# Tuning a minibinder against MspA, substitution by substitution

The target was MspA from Mycobacteroides, and the sequence used may represent a single domain of the protein.

Target sequence: MGRNMPELPSLRTRPIQLTGRSETISVTDITYFDGTQYQRAEHVSLPWTTEVHVGDLTGNGHTTNRAEVRANWPIEPGSCGSVTTRIHYQGKVLIENTRDKGEVGCATSTFSFHWG

The site lay along a β-strand near the target's C-terminus, taking in parts of neighboring strands and loops. The design began as a 71-residue minibinder.

Starting binder: MRLIVQIGDQRYVYTFDPNKPYVFVIEPEGTDAKVVIRVHREGKDLIVEEQYPLDGSLDLSDITITVEPDQ

Predicted structure:
């Protein structure tokens, strides 16, 4: 994922909740960004949740933060089911996505420019 | 100011007033994705927040966002 500005380490972090849920799919692989690097967990039971700490908006210049979660599961002939991923901040869902084709995810990021 | 969003080989350019909040919704050609970019000011900082799905219809390695002054 490309940003036009260099990413600086966050001076402060914010807690972000990542979730994966399904009414029918009980196990997926999960890939997520933990605030510093990508993590991969295989064969994770749903519902799944974790808390990550991503950079906040207080840096000078080219500050970014990113929250990202993805679930993958095998598609078998004749099978049905969907998985929802969500990213939560301060009790609000920032983004959610639901798909039924063996892959779903969502991401959000924030950056700031100091101008004037 | 200009918001420039590159998604793969598609380029989206928006002119905006940094003293007002904006929401830009981009539906890249060839996808069923909806990329939402929110822009608002906090003091001397312009805050840009992006939100997008990850489901194979959008290749996130190809997304670049730039903010620059008008010419």
């Amino acid at each position: 994922m490309g940003r036009n500005m260099p990413e600086l380490p966050s001076l402060r972090t914010r807690p972000i909740q990542l979730t994966g849920r399904s009414e029918t799919i009980s196990v997926t692989d999960i890939t997520y960004f933990d605030g510093t690097q990508y993590q991969r967990a295989e064969h994770v039971s749903l519902p799944w949740t974790t808390e990550v700490h991503v950079g906040d908006l207080t840096g000078n210049g080219h500050t970014t933060n990113r929250a990202e979660v993805r679930a993958n599961w095998p598609i078998e002939p004749g099978s049905c089911g969907s998985v929802t991923t969500r990213i939560h901040y301060q009790g609000k869902v920032l983004i959610e996505n639901t798909r039924d084709k063996g892959e779903v995810g969502c991401a959000t990021s924030t950056f700031s420019f100091h101008w004037g | 100011m200009r918001l420039i969003v590159q998604i793969g080989d598609q380029r989206y350019v928006y002119t905006f007033d940094p003293n007002k909040p904006y929401v830009f919704v981009i539906e890249p050609e060839g996808t069923d994705a909806k990329v939402v970019i929110r822009v608002h000011r906090e003091g001397k900082d312009l805050i840009v927040e992006e939100q997008y799905p990850l489901d194979g219809s959008l290749d996130l390695s190809d997304i670049t966002i730039t903010v620059e002054p008008d010419q």

The binder's fifth strand paired with the target's strand through backbone hydrogen bonds, in an interface running from target Gly105 to Trp115. Each mutant was made from, and compared with, the best design so far, called the parent sequence. All structures and binding changes here were computed, and none was confirmed by measurement.

## 1. E50Q

E50Q was predicted to bind MspA about as well as the parent sequence and was not kept. Like the glutamate it replaced, binder Gln50 hydrogen-bonded to target Thr108 and Ser109 and packed against Ser109. An amide can do all this without a negative charge, which may explain the tie.

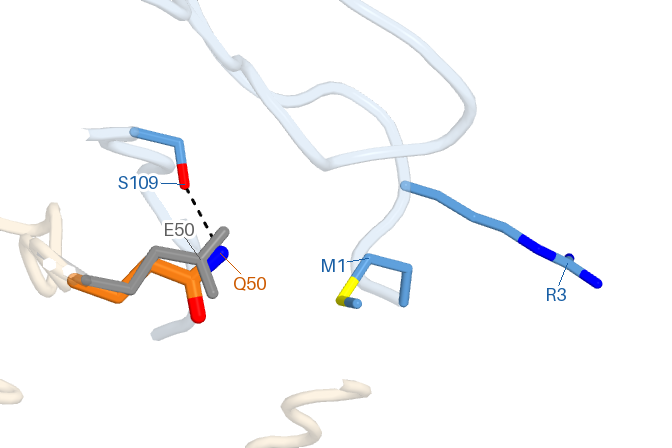
E50Q near target Met1, Arg3 and Ser109, with the old side chain in gray, the new one in orange and target residues in blue. Here and below, any dashes link polar atoms that lie close in one sampled model; the text goes by what most predictions agree on, which may be fewer bonds.

## 2. K44D

Our model estimated that K44D left binding essentially unchanged, so the parent sequence stayed. Binder Lys44, in a loop, lay against target His114 and made a backbone hydrogen bond with Trp115. Aspartate preserved both and added a hydrogen bond to His114, with no evident cost from reversing the charge.

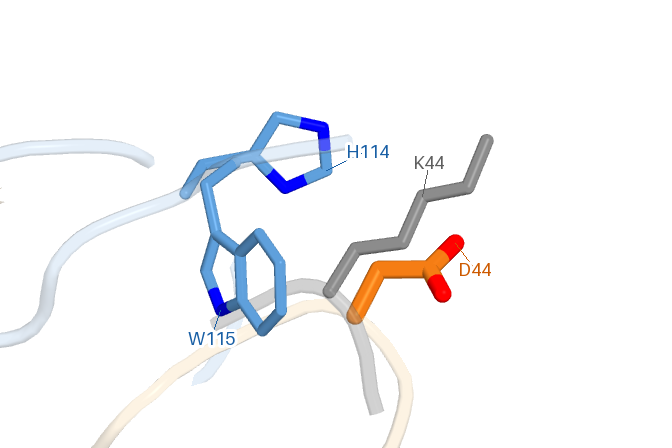
K44D beside target His114 and Trp115.

## 3. E29K+E50Q

With E29K+E50Q, predicted affinity fell far below that of the parent sequence, and the pair was dropped. The model could not place this mutant on the target with confidence. Binder Glu29 had made no consistent target contact, and E50Q alone had been harmless, so the earlier contacts offered no explanation.

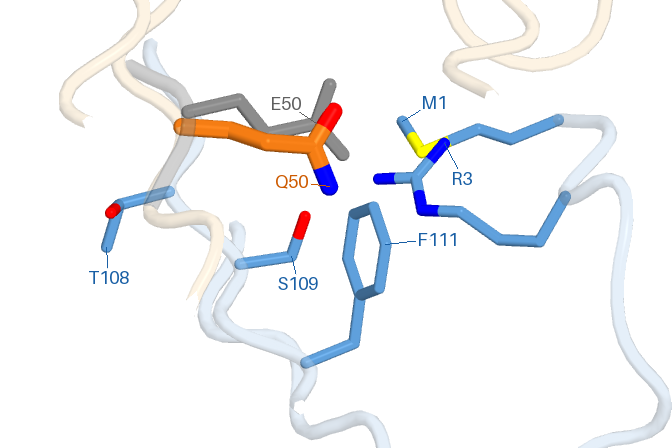
E50Q from the double mutant, overlaid on the earlier pose near target Thr108, Ser109 and Phe111.

## 4. E29K

For E29K alone, the computed strength of binding grew, and this mutant became the parent sequence. Neither glutamate nor lysine at this binder loop position touched the target consistently, although binder Leu54 gained a backbone hydrogen bond to target Asn97. Any benefit was presumably indirect. Neither substitution in mutant 3 was harmful by itself.

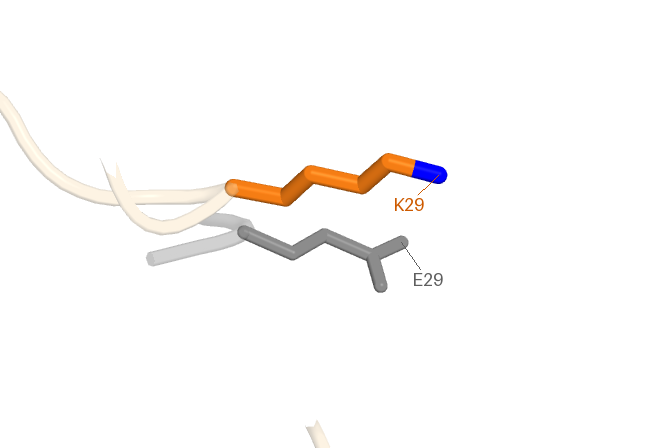
E29K, with no target residue near enough to be drawn.

## 5. L54I

L54I was modelled as a weaker binder than the parent sequence and was set aside. Like leucine, binder Ile54 packed against target Glu68, Arg70, Gly105 and Cys106, with the same backbone hydrogen bonds. Nearby, binder Gln51 lost its hydrogen bond to the backbone of target Leu94, but that had also happened harmlessly in earlier mutants. Isoleucine branches closer to the backbone and may simply have fitted less well.

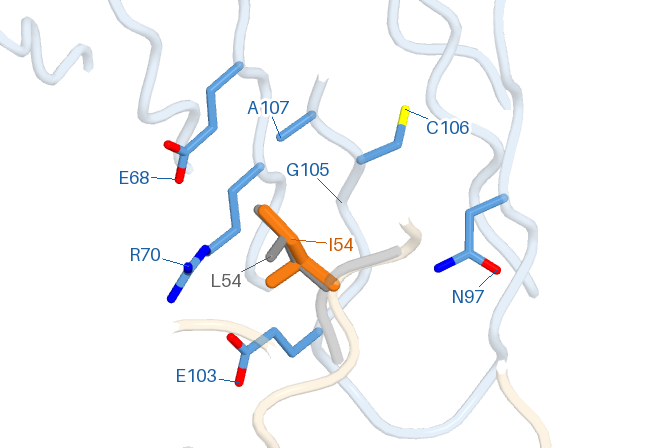
L54I among target Glu68, Arg70, Asn97, Gly105 and Cys106.

## 6. I47Y+Y52R

Our model estimated that I47Y+Y52R diminished binding, and neither substitution was retained. Binder Tyr47 rested on target Ser112 as isoleucine had. Binder Arg52 preserved the backbone pairing with target Ala107 but lost the tyrosine's packing there, and binder Leu54 lost its bond to target Asn97. An aromatic ring may cover a small nonpolar residue better than arginine does, though the two substitutions were never separated.

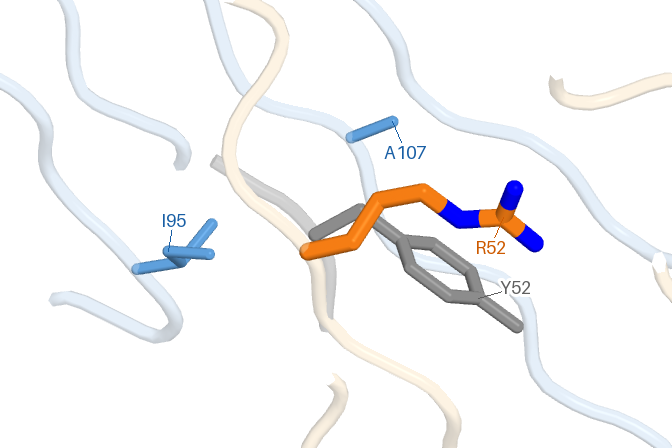
Y52R near target Ile95 and Ala107.

## 7. P53F

With P53F, predicted affinity rose far above that of the parent sequence, which this mutant replaced. Binder Pro53, in the pairing strand, had only grazed target Ile95, Asn97 and Gly105. Phenylalanine settled against Ile95 and Asn97, although a few contacts elsewhere lapsed. The ring probably buried surface that proline had left exposed, and removing proline may also have favored a more regular strand.

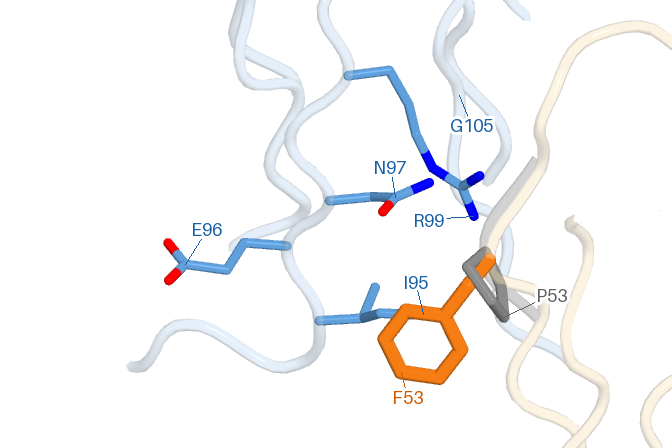
P53F beside target Ile95, Asn97 and Gly105.

## 8. L46I+E49A

For L46I+E49A, the computed strength of binding shrank sharply, and the mutant was discarded. No reliable pose emerged. In the parent sequence, binder Leu46 paired with the backbone of target Phe113, while binder Glu49 only brushed target Ser109 and Thr110. Either substitution might have disturbed the pairing strand, but the contacts could not say which.

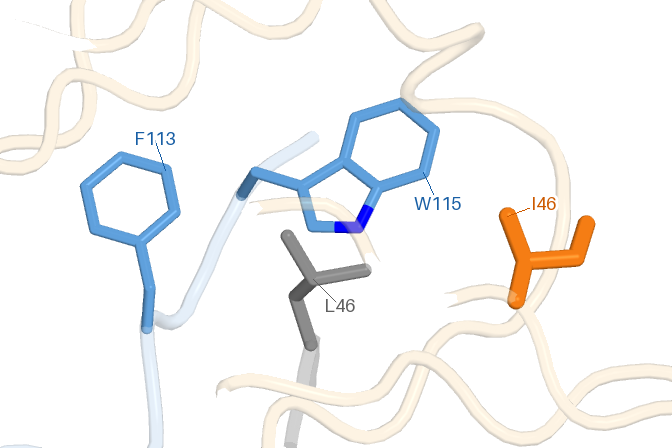
L46I from the double mutant, overlaid on the earlier pose near target Phe113 and Trp115.

## 9. D32E+E50Q

D32E+E50Q was predicted to be a stronger binder and became the new parent sequence. Binder Asp32, in a loop, had formed a salt bridge with target Arg99. The longer glutamate packed against both Arg99 and Lys101 and formed salt bridges with each. Binder Gln50 traded a hydrogen bond to target Thr108 for one to Ser109.

Better reach into this basic patch was a plausible cause, although D32E was never tried alone. E29K and E50Q also coexisted here, so their poor showing in mutant 3 seemed to depend on context.

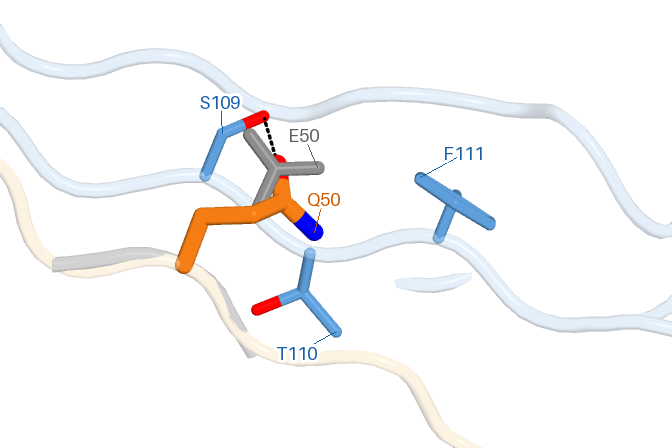
E50Q beside target Ser109, Thr110 and Phe111.

## 10. R41K

Our model estimated that R41K made little difference to binding, so arginine stayed. Both residues, on the binder's fourth strand, leaned against target Trp115. Each offers a long, positively charged side chain that can lie along an aromatic ring.

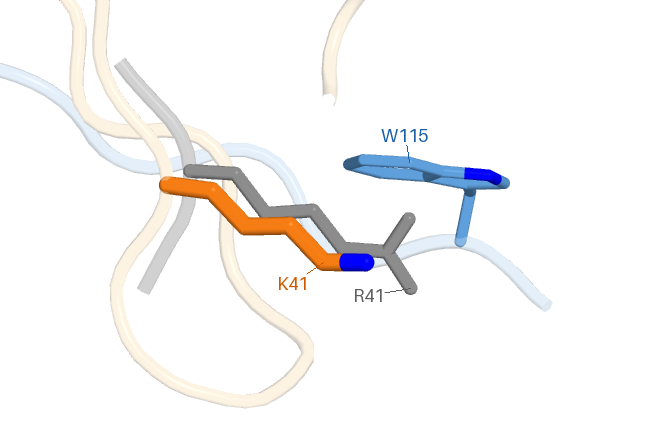
R41K against target Trp115.

## 11. L54M

With L54M, predicted affinity dropped far below that of the parent sequence, and leucine was retained. Binder Met54 kept the backbone hydrogen bonds and the packing on target Gly105 and Cys106, but touched Glu68 instead of Arg70. Farther off, binder Glu32 stopped packing on target Lys101, and binder Leu46 on target Trp115. Since isoleucine had also fared worse, this spot seemed to select for leucine's shape more than for hydrophobicity alone.

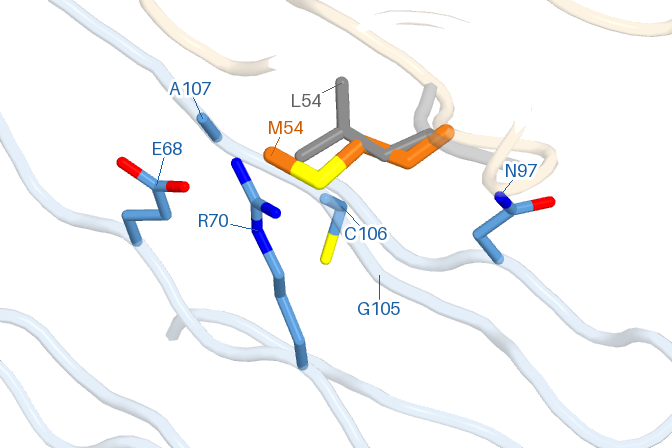
L54M among target Glu68, Arg70, Asn97, Gly105 and Cys106.

## 12. R41Y+D45I

For R41Y+D45I, the computed strength of binding fell steeply, and the pair was rejected. The binder shifted on the target. Its residue 41 left target Trp115 to hydrogen-bond with Asn97, while its residue 45 moved from target His114 to Arg70, Gly105 and Cys106. Isoleucine cannot supply the side-chain hydrogen bond that aspartate offered His114, which may have loosened this end of the interface, but the tyrosine could also have contributed.

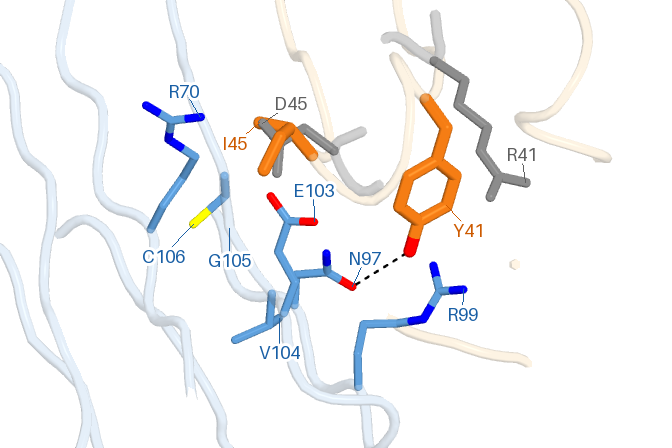
R41Y+D45I near target Arg70, Asn97, Gly105 and Cys106, with the old binder overlaid on the new pose.

## 13. F53W

F53W was modelled as an equally effective binder, so the parent sequence kept its phenylalanine. Binder Trp53 covered the same target residues, Ile95 and Asn97, and added a hydrogen bond to the backbone of Glu96. Meanwhile, binder Gln51 lost its packing on target Ile95. Either aromatic ring appeared sufficient for this patch.

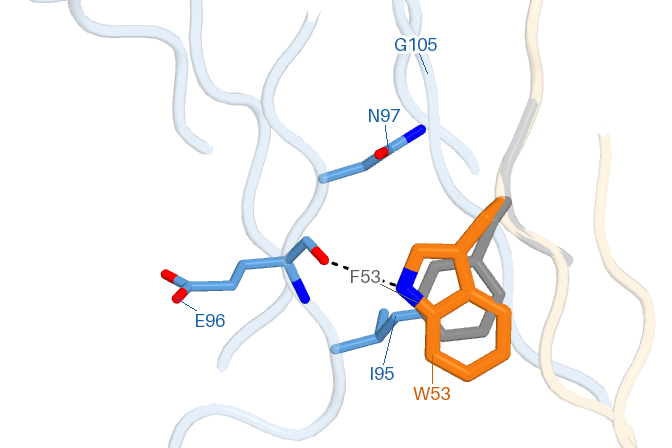
F53W beside target Ile95, Glu96 and Asn97.

## 14. V48A

Our model estimated that V48A greatly diminished binding, and it was not adopted. Binder Val48 had both paired with the backbone of target Phe111 and packed against that residue. With alanine, the pose shifted and the position had no lasting target contact. Valine favors β-strands and offers more nonpolar surface, so it probably helped hold the strands in register.

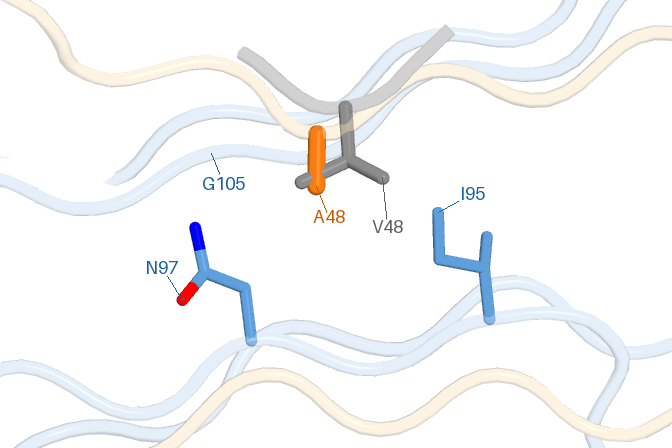
V48A near target Ile95, Asn97 and Gly105, with the old binder overlaid on the new pose.

## 15. R41Q+K44D

With R41Q+K44D, predicted affinity roughly matched that of the parent sequence, which remained in place. Binder Gln41 gave up arginine's contact with target Trp115, as did binder Leu46, but binder Asp44 maintained the backbone hydrogen bond to it. This suggested that neither positive charge was essential.

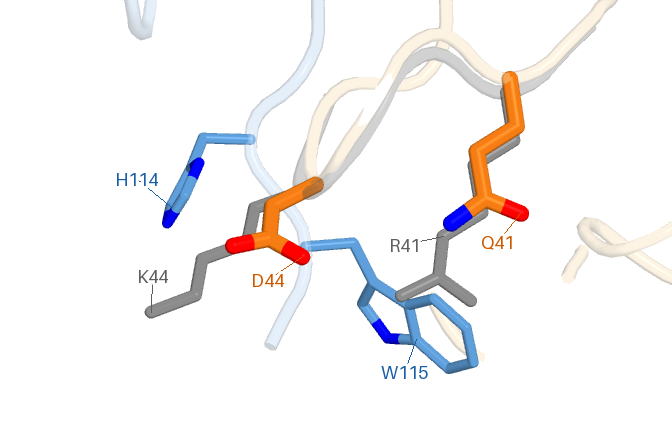
R41Q+K44D near target His114 and Trp115.

## 16. K44V

For K44V, the computed strength of binding held steady, and lysine stayed. Binder Val44 added packing on target His114 and preserved the backbone hydrogen bond with Trp115. Basic, acidic and nonpolar residues had all performed alike here, as expected if the position works mainly through its backbone.

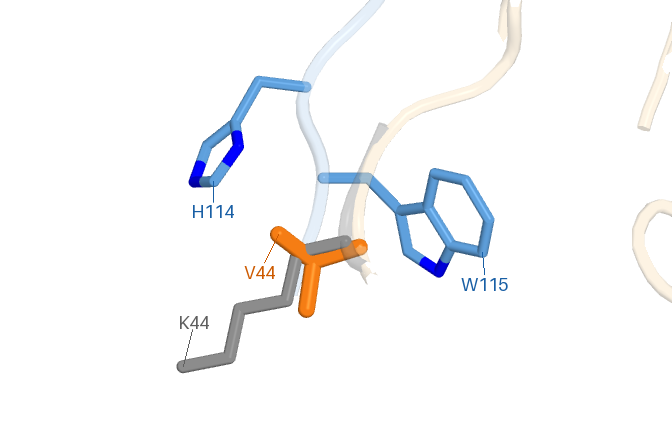
K44V beside target His114 and Trp115.

## 17. I47V

I47V was predicted to bind about as well as the parent sequence and was not carried forward. Binder Ile47 had touched target Leu57, whereas the shorter valine packed on Ser112. Both are β-branched and suit a strand, and the contact with Leu57 appeared dispensable.

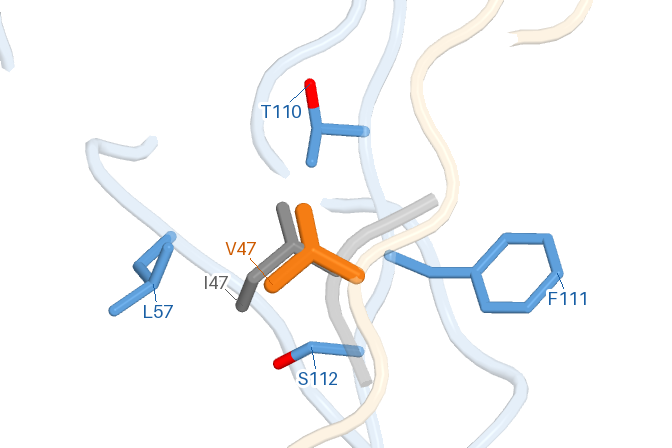
I47V near target Leu57, Phe111 and Ser112.

## The resulting design

The best design was mutant 9, carrying E29K+D32E+E50Q+P53F. It was predicted to bind far better than the starting design, with a confidently modelled interface.

Final binder: MRLIVQIGDQRYVYTFDPNKPYVFVIEPKGTEAKVVIRVHREGKDLIVEQQYFLDGSLDLSDITITVEPDQ

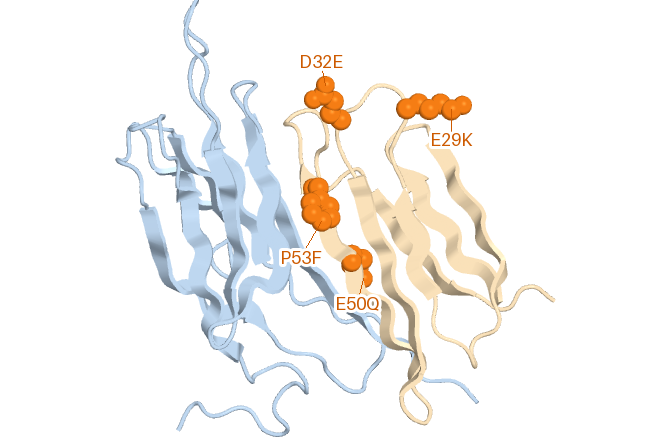
The final complex, with the target in pale blue, the binder in pale orange and side chains that differ from the start as orange spheres.

## What MspA wants from a binder

The predictions favored a strand that stays in register, with binder residues 46, 48, 50, 52 and 54 pairing with target Phe113, Phe111, Ser109, Ala107 and Gly105. The clearest side-chain preferences were valine at binder position 48 against target Phe111, an aromatic ring at 53 over target Ile95 and Asn97, and leucine at 54 beside target Arg70, Gly105 and Cys106.

Glutamate at binder position 32, reaching target Arg99 and Lys101, was also favored, though only as part of a double mutant. Lysine at 29 helped without any consistent contact. Binder position 44 accepted varied chemistry, and positions 41, 47 and 50 tolerated conservative changes.

The predictions argued against proline at binder position 53, alanine at 48, and isoleucine or methionine at 54. They also suggested caution in replacing binder Asp45, Leu46, Glu49 or Tyr52, each of which was changed only in a double mutant that fared worse.